# Mutating a minibinder against an eIF-2B gamma-like protein

The target was the translation initiation factor eIF-2B subunit gamma-like protein from Anthozoa.

Target sequence: MMIPKLLPTLSTKKELVHPLANVKKSQVGSDSMVGEGCNISEKVSIKKSIIGKHVTIGDKVKITNSVIMDHVSIKDGCNITGSVICNNALINENSTVKDCQVGESHTIPEGSDVKGEAFTKGHMNI

Starting binder: SYRDNLIKQLNALIQYPIVSVIKSQLKNMKKFAEKHGYTELLKDPEIKEKMEILEKYIKEAEQ

Backbone model:
């Protein structure tokens, strides 16, 4: 007699913080994942978020309920909530990004306060 | 394109499936599409298929 398998996809769950990520695990909350080759500085909080590969995160950054894709650079003092930051995007210092989609290779200027926007490099195409 | 960004977002959620993240991201994706008039993209066959995969994962994870 076999006990019914409850959740087969949960049995394949990978390490949430990649061993090759440069991050203090205390900075990464439950329900978050950090990919290979990330470099995450001091006083960073990551919750309910997926961090891709080779992401650089500066000091005093808060990331919540967001998907940060590969090769993203997030400078010091940023607050990112409910957002999707696509490959190679740059978020400059002291920016607040809430409920936005930041397109591939797009740059958010220093000190930005943006909410509910979609950004693409060179044009706003859908 | 926005379509390409949606597919990349969905693929990341499938690759690293965390129930709480998937639930919040799908909710936000639908809300964002309604706000900006992009709800037709949610009917795209590839996007619809990936969203169904994630919804099935959530259902199974919460049983």

All structures here were modeled, so every effect on binding is a prediction rather than a measurement.

1. N5D+A12V+Q15E rendered the binder more potent in the prediction. In the first helix, A12 had only grazed target I50 and V67, whereas valine rested against both and reached M69, plausibly filling a hydrophobic gap. D5 kept the contact with target C86 despite the like charge of E104 nearby, and E15 merely brushed target K5. All three mutations entered the working design.

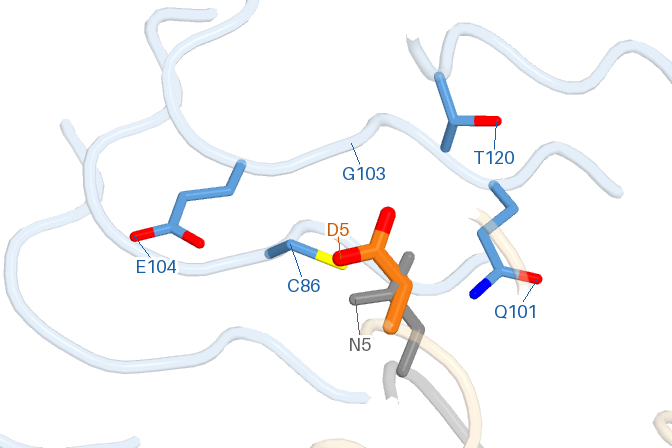
N5D near target C86, Q101 and E104, with the old side chain gray, the new one orange and target residues blue. Each close-up shows one of several predicted models, with close polar atoms joined by dashes; the text follows the consensus of the predictions, so the two can differ.

2. Once Y2A+I18L+Y57F was made, the modeled grip was looser than the working design's. Alanine gave up the ring's contacts with target Q101 and H123. In the loop after the first helix, L18 held target D31, S32 and M33 but lost L16, while F57 dropped a faint contact with target L6. We set the variant aside.

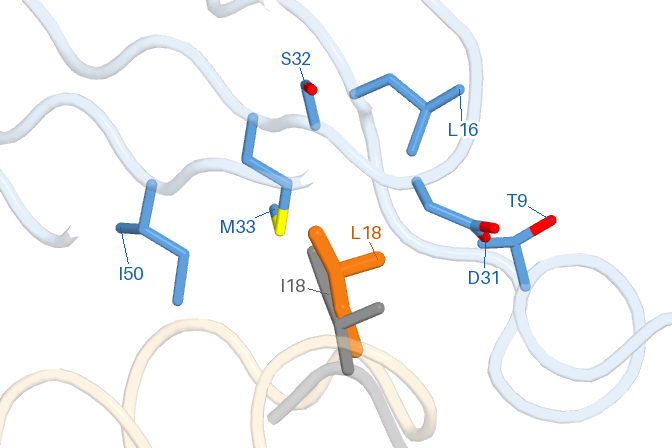
I18L beside target L16, D31, S32 and M33.

3. With D5P+Y57L, predicted binding was about preserved. Proline only skimmed target C86, and Y2 lost target Q101, but L57 in the last helix gained target L10. Loss and gain may have canceled, and the working design stayed.

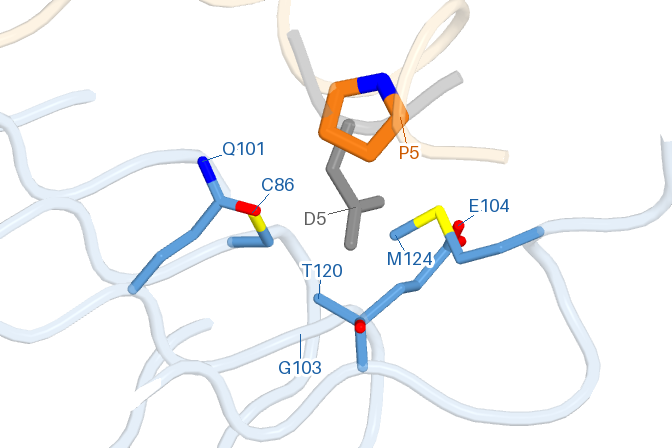
D5P near target C86, Q101 and E104.

4. Predicted binding after E15A+Y16Q+Q25V was sharply reduced, and no reliable bound structure emerged. The loop residue Y16 had lain against target M33 and I50, and Q25, in the second helix, against V67. Losing the aromatic ring or the amide could have been responsible.

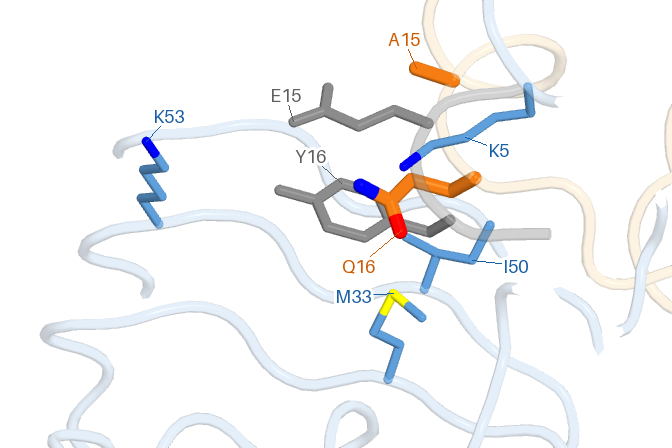
Y16Q and E15A with target K5, M33 and I50.

5. The S1Q+I18M+L41F variant was predicted to engage the target less strongly than the working design. Methionine kept the partners of I18, and Q1 lost only faint contacts. In the third helix, however, F41 lost leucine's hold on target I126 and Y38 lost M124, perhaps loosening the target's C-terminal tail.

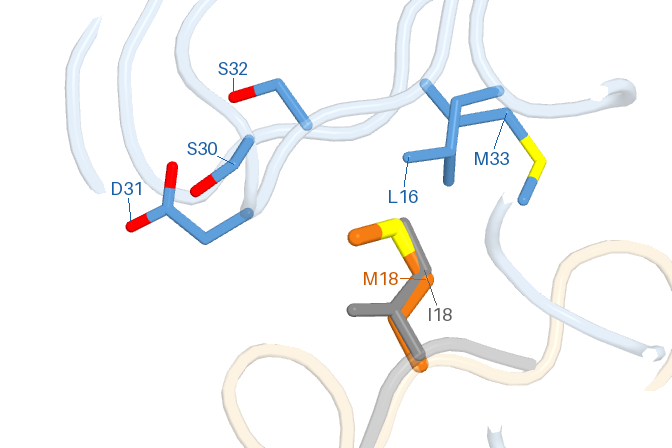
I18M beside target L16, D31, S32 and M33.

6. Q25I+N28D rendered the modeled binder far less potent, with no trustworthy placement on the target. Q25 had leaned on target V67, and N28 had grazed N65. Removing these amides while adding a charge may have ill suited this partly polar surface.

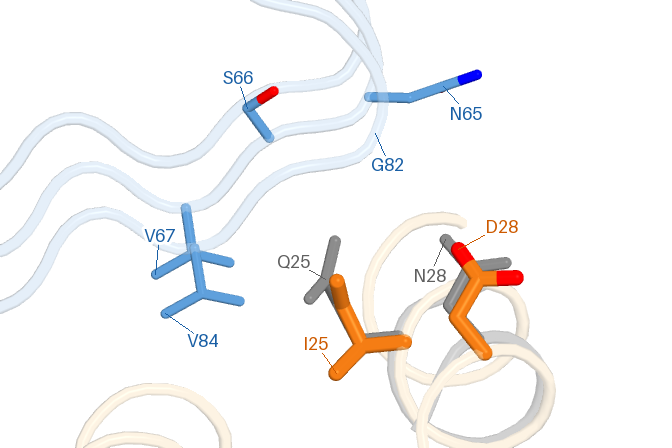
Q25I and N28D near target N65, V67 and V84.

7. Once F32Y+L41A was made, the predicted grip was much looser. In the second helix, the ring at position 32 moved from target E117 and A118 to D99, Q101 and G116, hydrogen-bonding to the D99 backbone. That bond apparently could not offset the other changes, including A41 losing target I126 and Y38 losing M124.

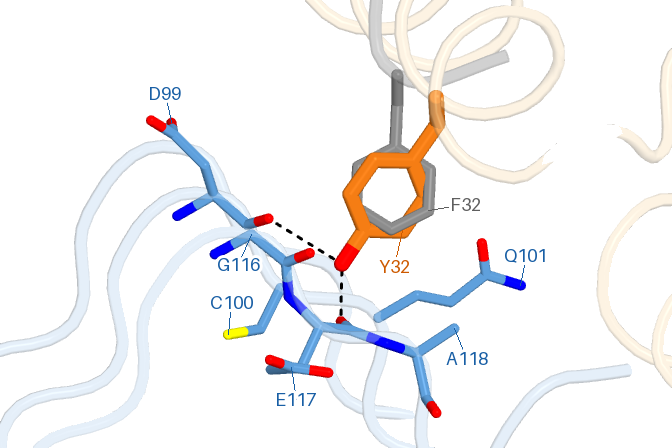
F32Y among target D99, Q101, G116 and A118.

8. With Y2F+V21I+Q25H, computed binding was greatly diminished. I21 added target S49 to valine's K48 and I50. But F2 left target Q101 and H123 for M124, H25 moved from target V67 to V84, and K8 lost target M69. Even conservative-looking mutations had rearranged the contacts.

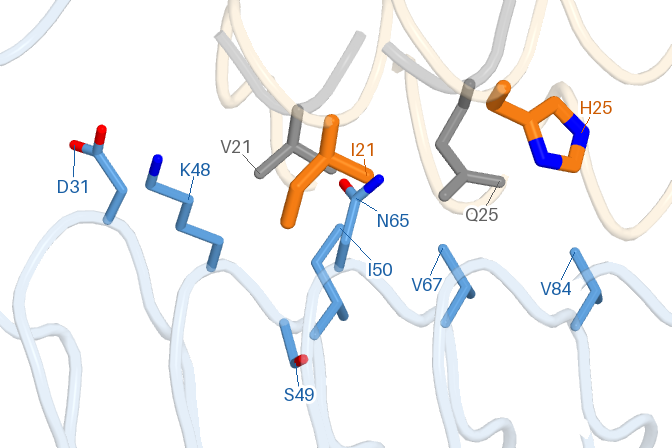
V21I and Q25H with target K48, I50, V67 and V84.

9. Predicted binding after D4R+F32I was improved. Neither residue at position 4 touched the target steadily, though arginine made the binder more positive. I32 traded target E117 and A118 for C100 and Q101. Y2 gained a hydrogen bond to target Q101, and D5 one to the E104 backbone, although S24 lost its bond to N65. The smaller side chain may have let the binder settle differently, and both mutations joined the working design.

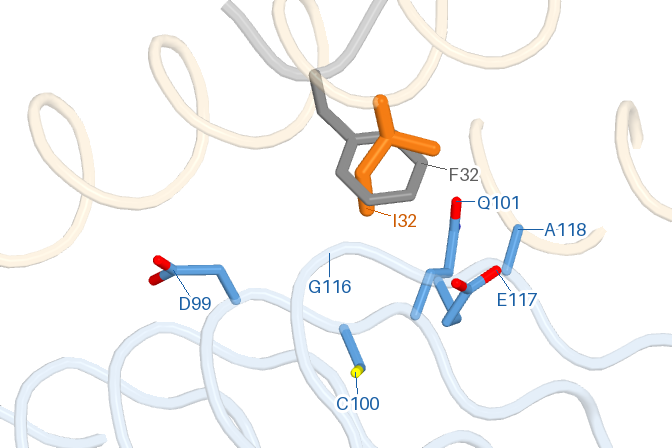
F32I among target C100, Q101, E117 and A118.

10. The P17D+H36K+Y57W variant engaged the modeled target far less strongly. K36 exchanged a hydrogen bond to the target G116 backbone for a salt bridge with E117. D17 only brushed target L10, where proline had sat, and W57 lost target L7. The first helix also shed contacts with target I50, M69 and C86, so the salt bridge seemed poor compensation.

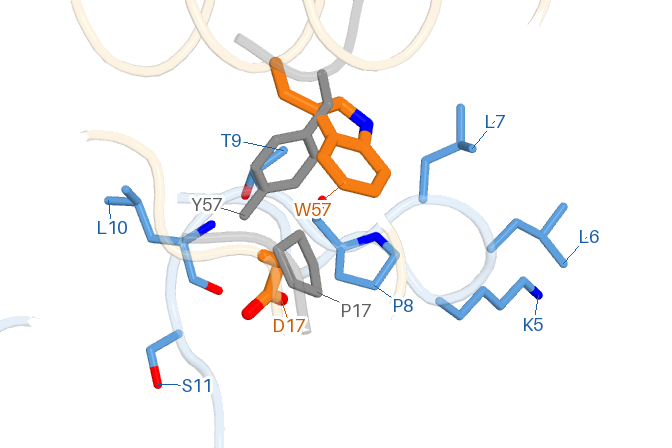
Y57W and P17D beside target L7, P8 and L10.

11. Y2L+Q25L+L41I rendered the binder far less potent by prediction, leaving its position uncertain. In the working design, Y2 hydrogen-bonded to target Q101, Q25 to the N65 and S83 backbones, and L41 touched I126. Leucine side chains cannot form such bonds, which offered a likely explanation.

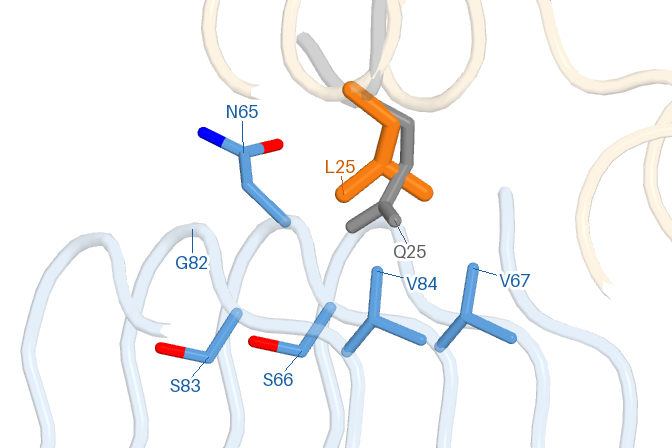
Q25L near target N65, V67 and S83.

12. Once H36M+I53T+Y57E was made, the expected grip was looser. Methionine lost the bond to the target G116 backbone, and glutamate lost the hydrophobic contact with target L7. Position 53 made no lasting target contact either way. Y2 found target A118 and N125 but gave up its bond to Q101.

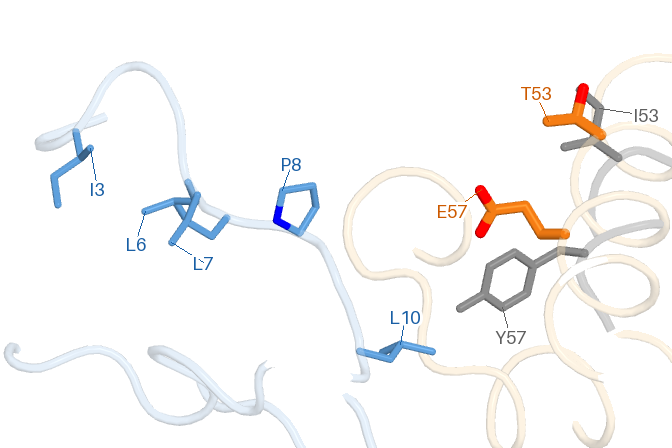
Y57E and I53T near target L6, L7 and L10.

13. With Y2T+Q9F+P17Y, predicted binding was greatly diminished. F9 added target V67 to V84, and Y17 swapped target L10 for P4. The short T2 lost Q101 and scarcely reached target F119, while K8 lost target M69. The added aromatic bulk apparently did not repay those losses.

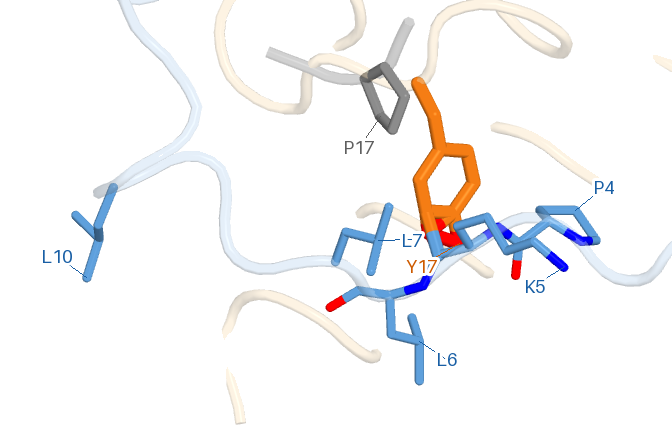
P17Y near target P4, L7 and L10.

14. Computed binding after Y2W+Y16R+K35L was sharply reduced. W2 covered target Q101, A118 and T120 without tyrosine's hydrogen bond, and R16 lay against target M33 and I50. L35 forfeited lysine's salt bridge to target E117 and its bond to the G116 backbone. Lost polar bonds, or a charge on a hydrophobic patch, could explain the drop.

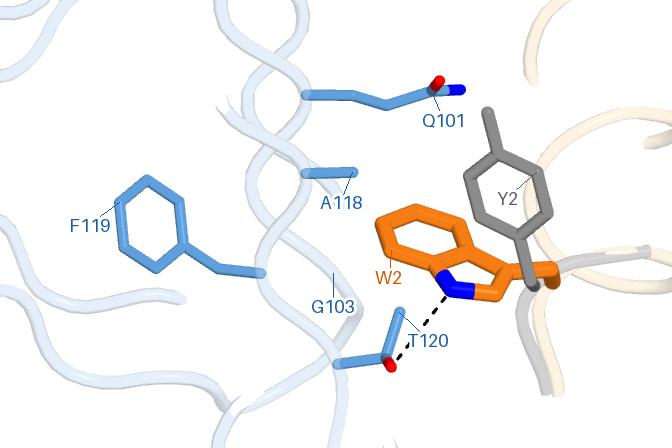
W2 from Y2W beside target Q101, A118 and T120.

15. The D5N+Q25H variant was predicted to engage the target far less strongly. N5 escaped the like charge of target E104 but lost the bond to its backbone. H25 kept target V67 without bonding to the N65 and S83 backbones, and V12 slipped off target I50 and V67. Those bonds may have held the helices in register.

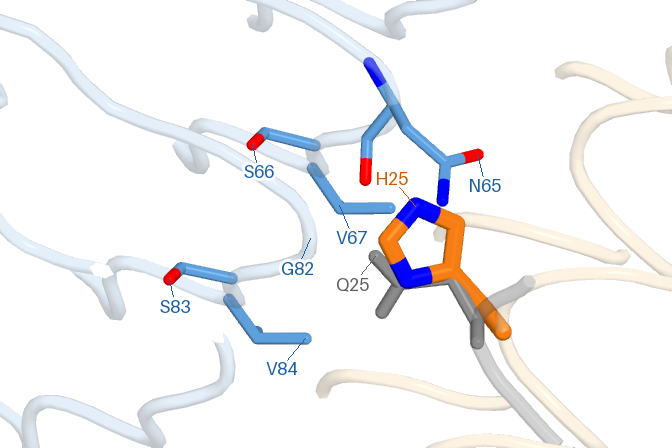
Q25H near target N65, V67 and S83.

16. Q9N+H36N+Y57F rendered the binder more potent in the prediction. N9 kept target V84, and F57 kept target L7. N36 retained the bond to the target G116 backbone, added one to the A118 backbone, and nestled against E117 and A118. An amide suits exposed backbone, making N36 a plausible contributor, though it was never tested alone. S1 also bonded to the target I126 backbone, while N28 and K35 each lost a backbone bond. This became the working design.

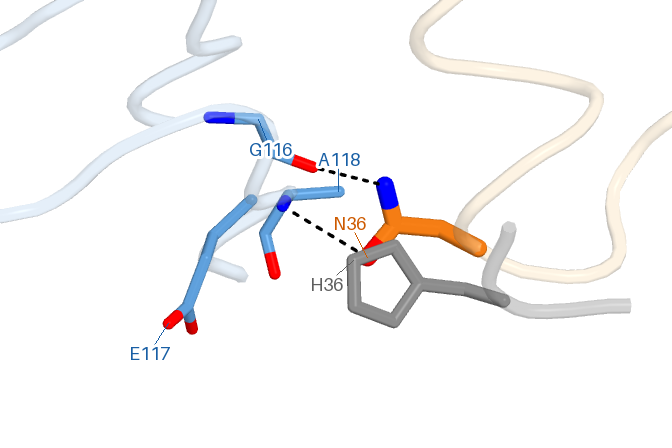
H36N beside target G116, E117 and A118.

17. Once P17N+F57L was made, the predicted grip was about as tight as before. N17 lost a faint touch on target L10, and L57 lost target L7, suggesting that these contacts mattered little here. We kept the working design.

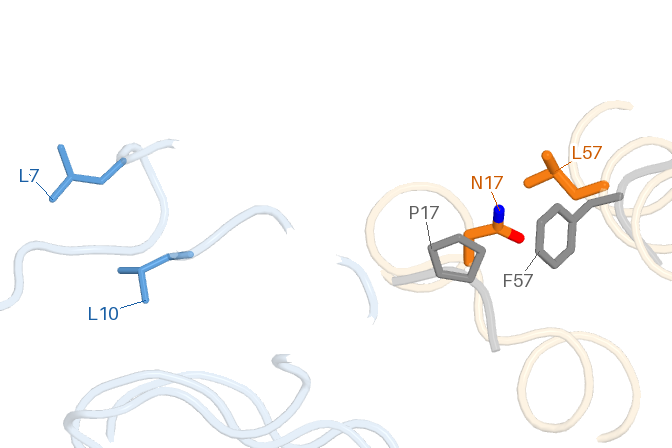
F57L and P17N near target L7 and L10.

18. With D5A+L13V+E15L, modeled binding was greatly diminished. A5 lost the bond to the target E104 backbone and only grazed C86. Position 13 still just skimmed target I50 and V67, and position 15 stayed clear. S1, Y2 and Q25 also lost hydrogen bonds, suggesting a wider shift.

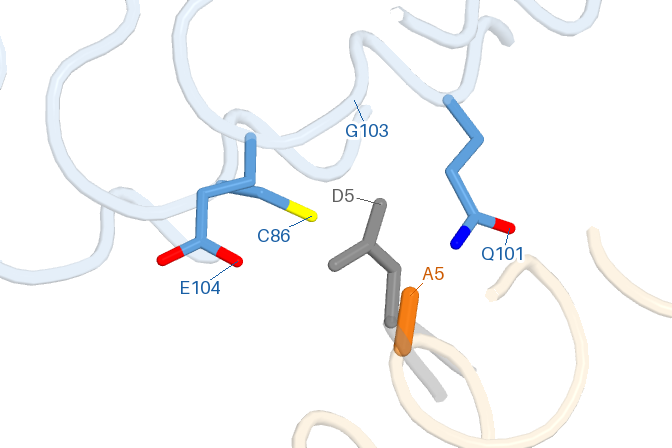
D5A near target C86, Q101 and E104.

19. Predicted binding after D5E+E15Y+K31M was sharply reduced. E5 kept aspartate's contacts and added target G103 and a bond to Q101, while Y2 lost its own bond to Q101. Y15 made no steady contact. M31 still touched target D99 but could not form lysine's salt bridge, a possible cause of the decline.

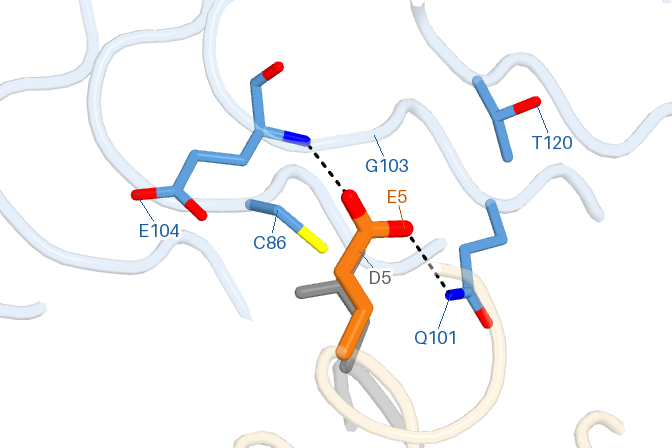
D5E near target Q101, G103 and E104.

The best design was therefore variant 16, carrying D4R+N5D+Q9N+A12V+Q15E+F32I+H36N+Y57F, with far stronger predicted binding than the start and a confidently modeled interface.

Final binder: SYRRDLIKNLNVLIEYPIVSVIKSQLKNMKKIAEKNGYTELLKDPEIKEKMEILEKFIKEAEQ

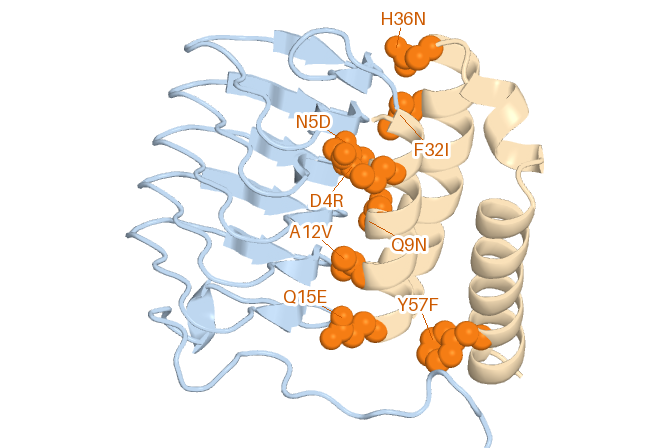
The final complex, with the target pale blue, the binder pale orange and side chains that differ from the start as orange spheres.

What did this target want? Mutations always came in groups, so each preference is an inference. The predictions favored hydrophobic side chains of fitting size along the target's strands: binder V12 and V21 against target I50, Y16 against M33, I18 against D31 and S32, and I32 against C100.

Around these, they favored polar partners: binder Q25 and N36 for exposed target backbone, D5 and K8 at target E104, K31 at D99, and Y2 at Q101. Positions 17 and 57 allowed some latitude, although a smaller hydrophobic residue or the original tyrosine at 57 fared better than tryptophan or glutamate.

The predictions argued against replacing Y2, Y16, I18, Q25 or L41, since every variant that did so fared worse. They also argued against trading hydrogen bonds or salt bridges for extra hydrophobic bulk.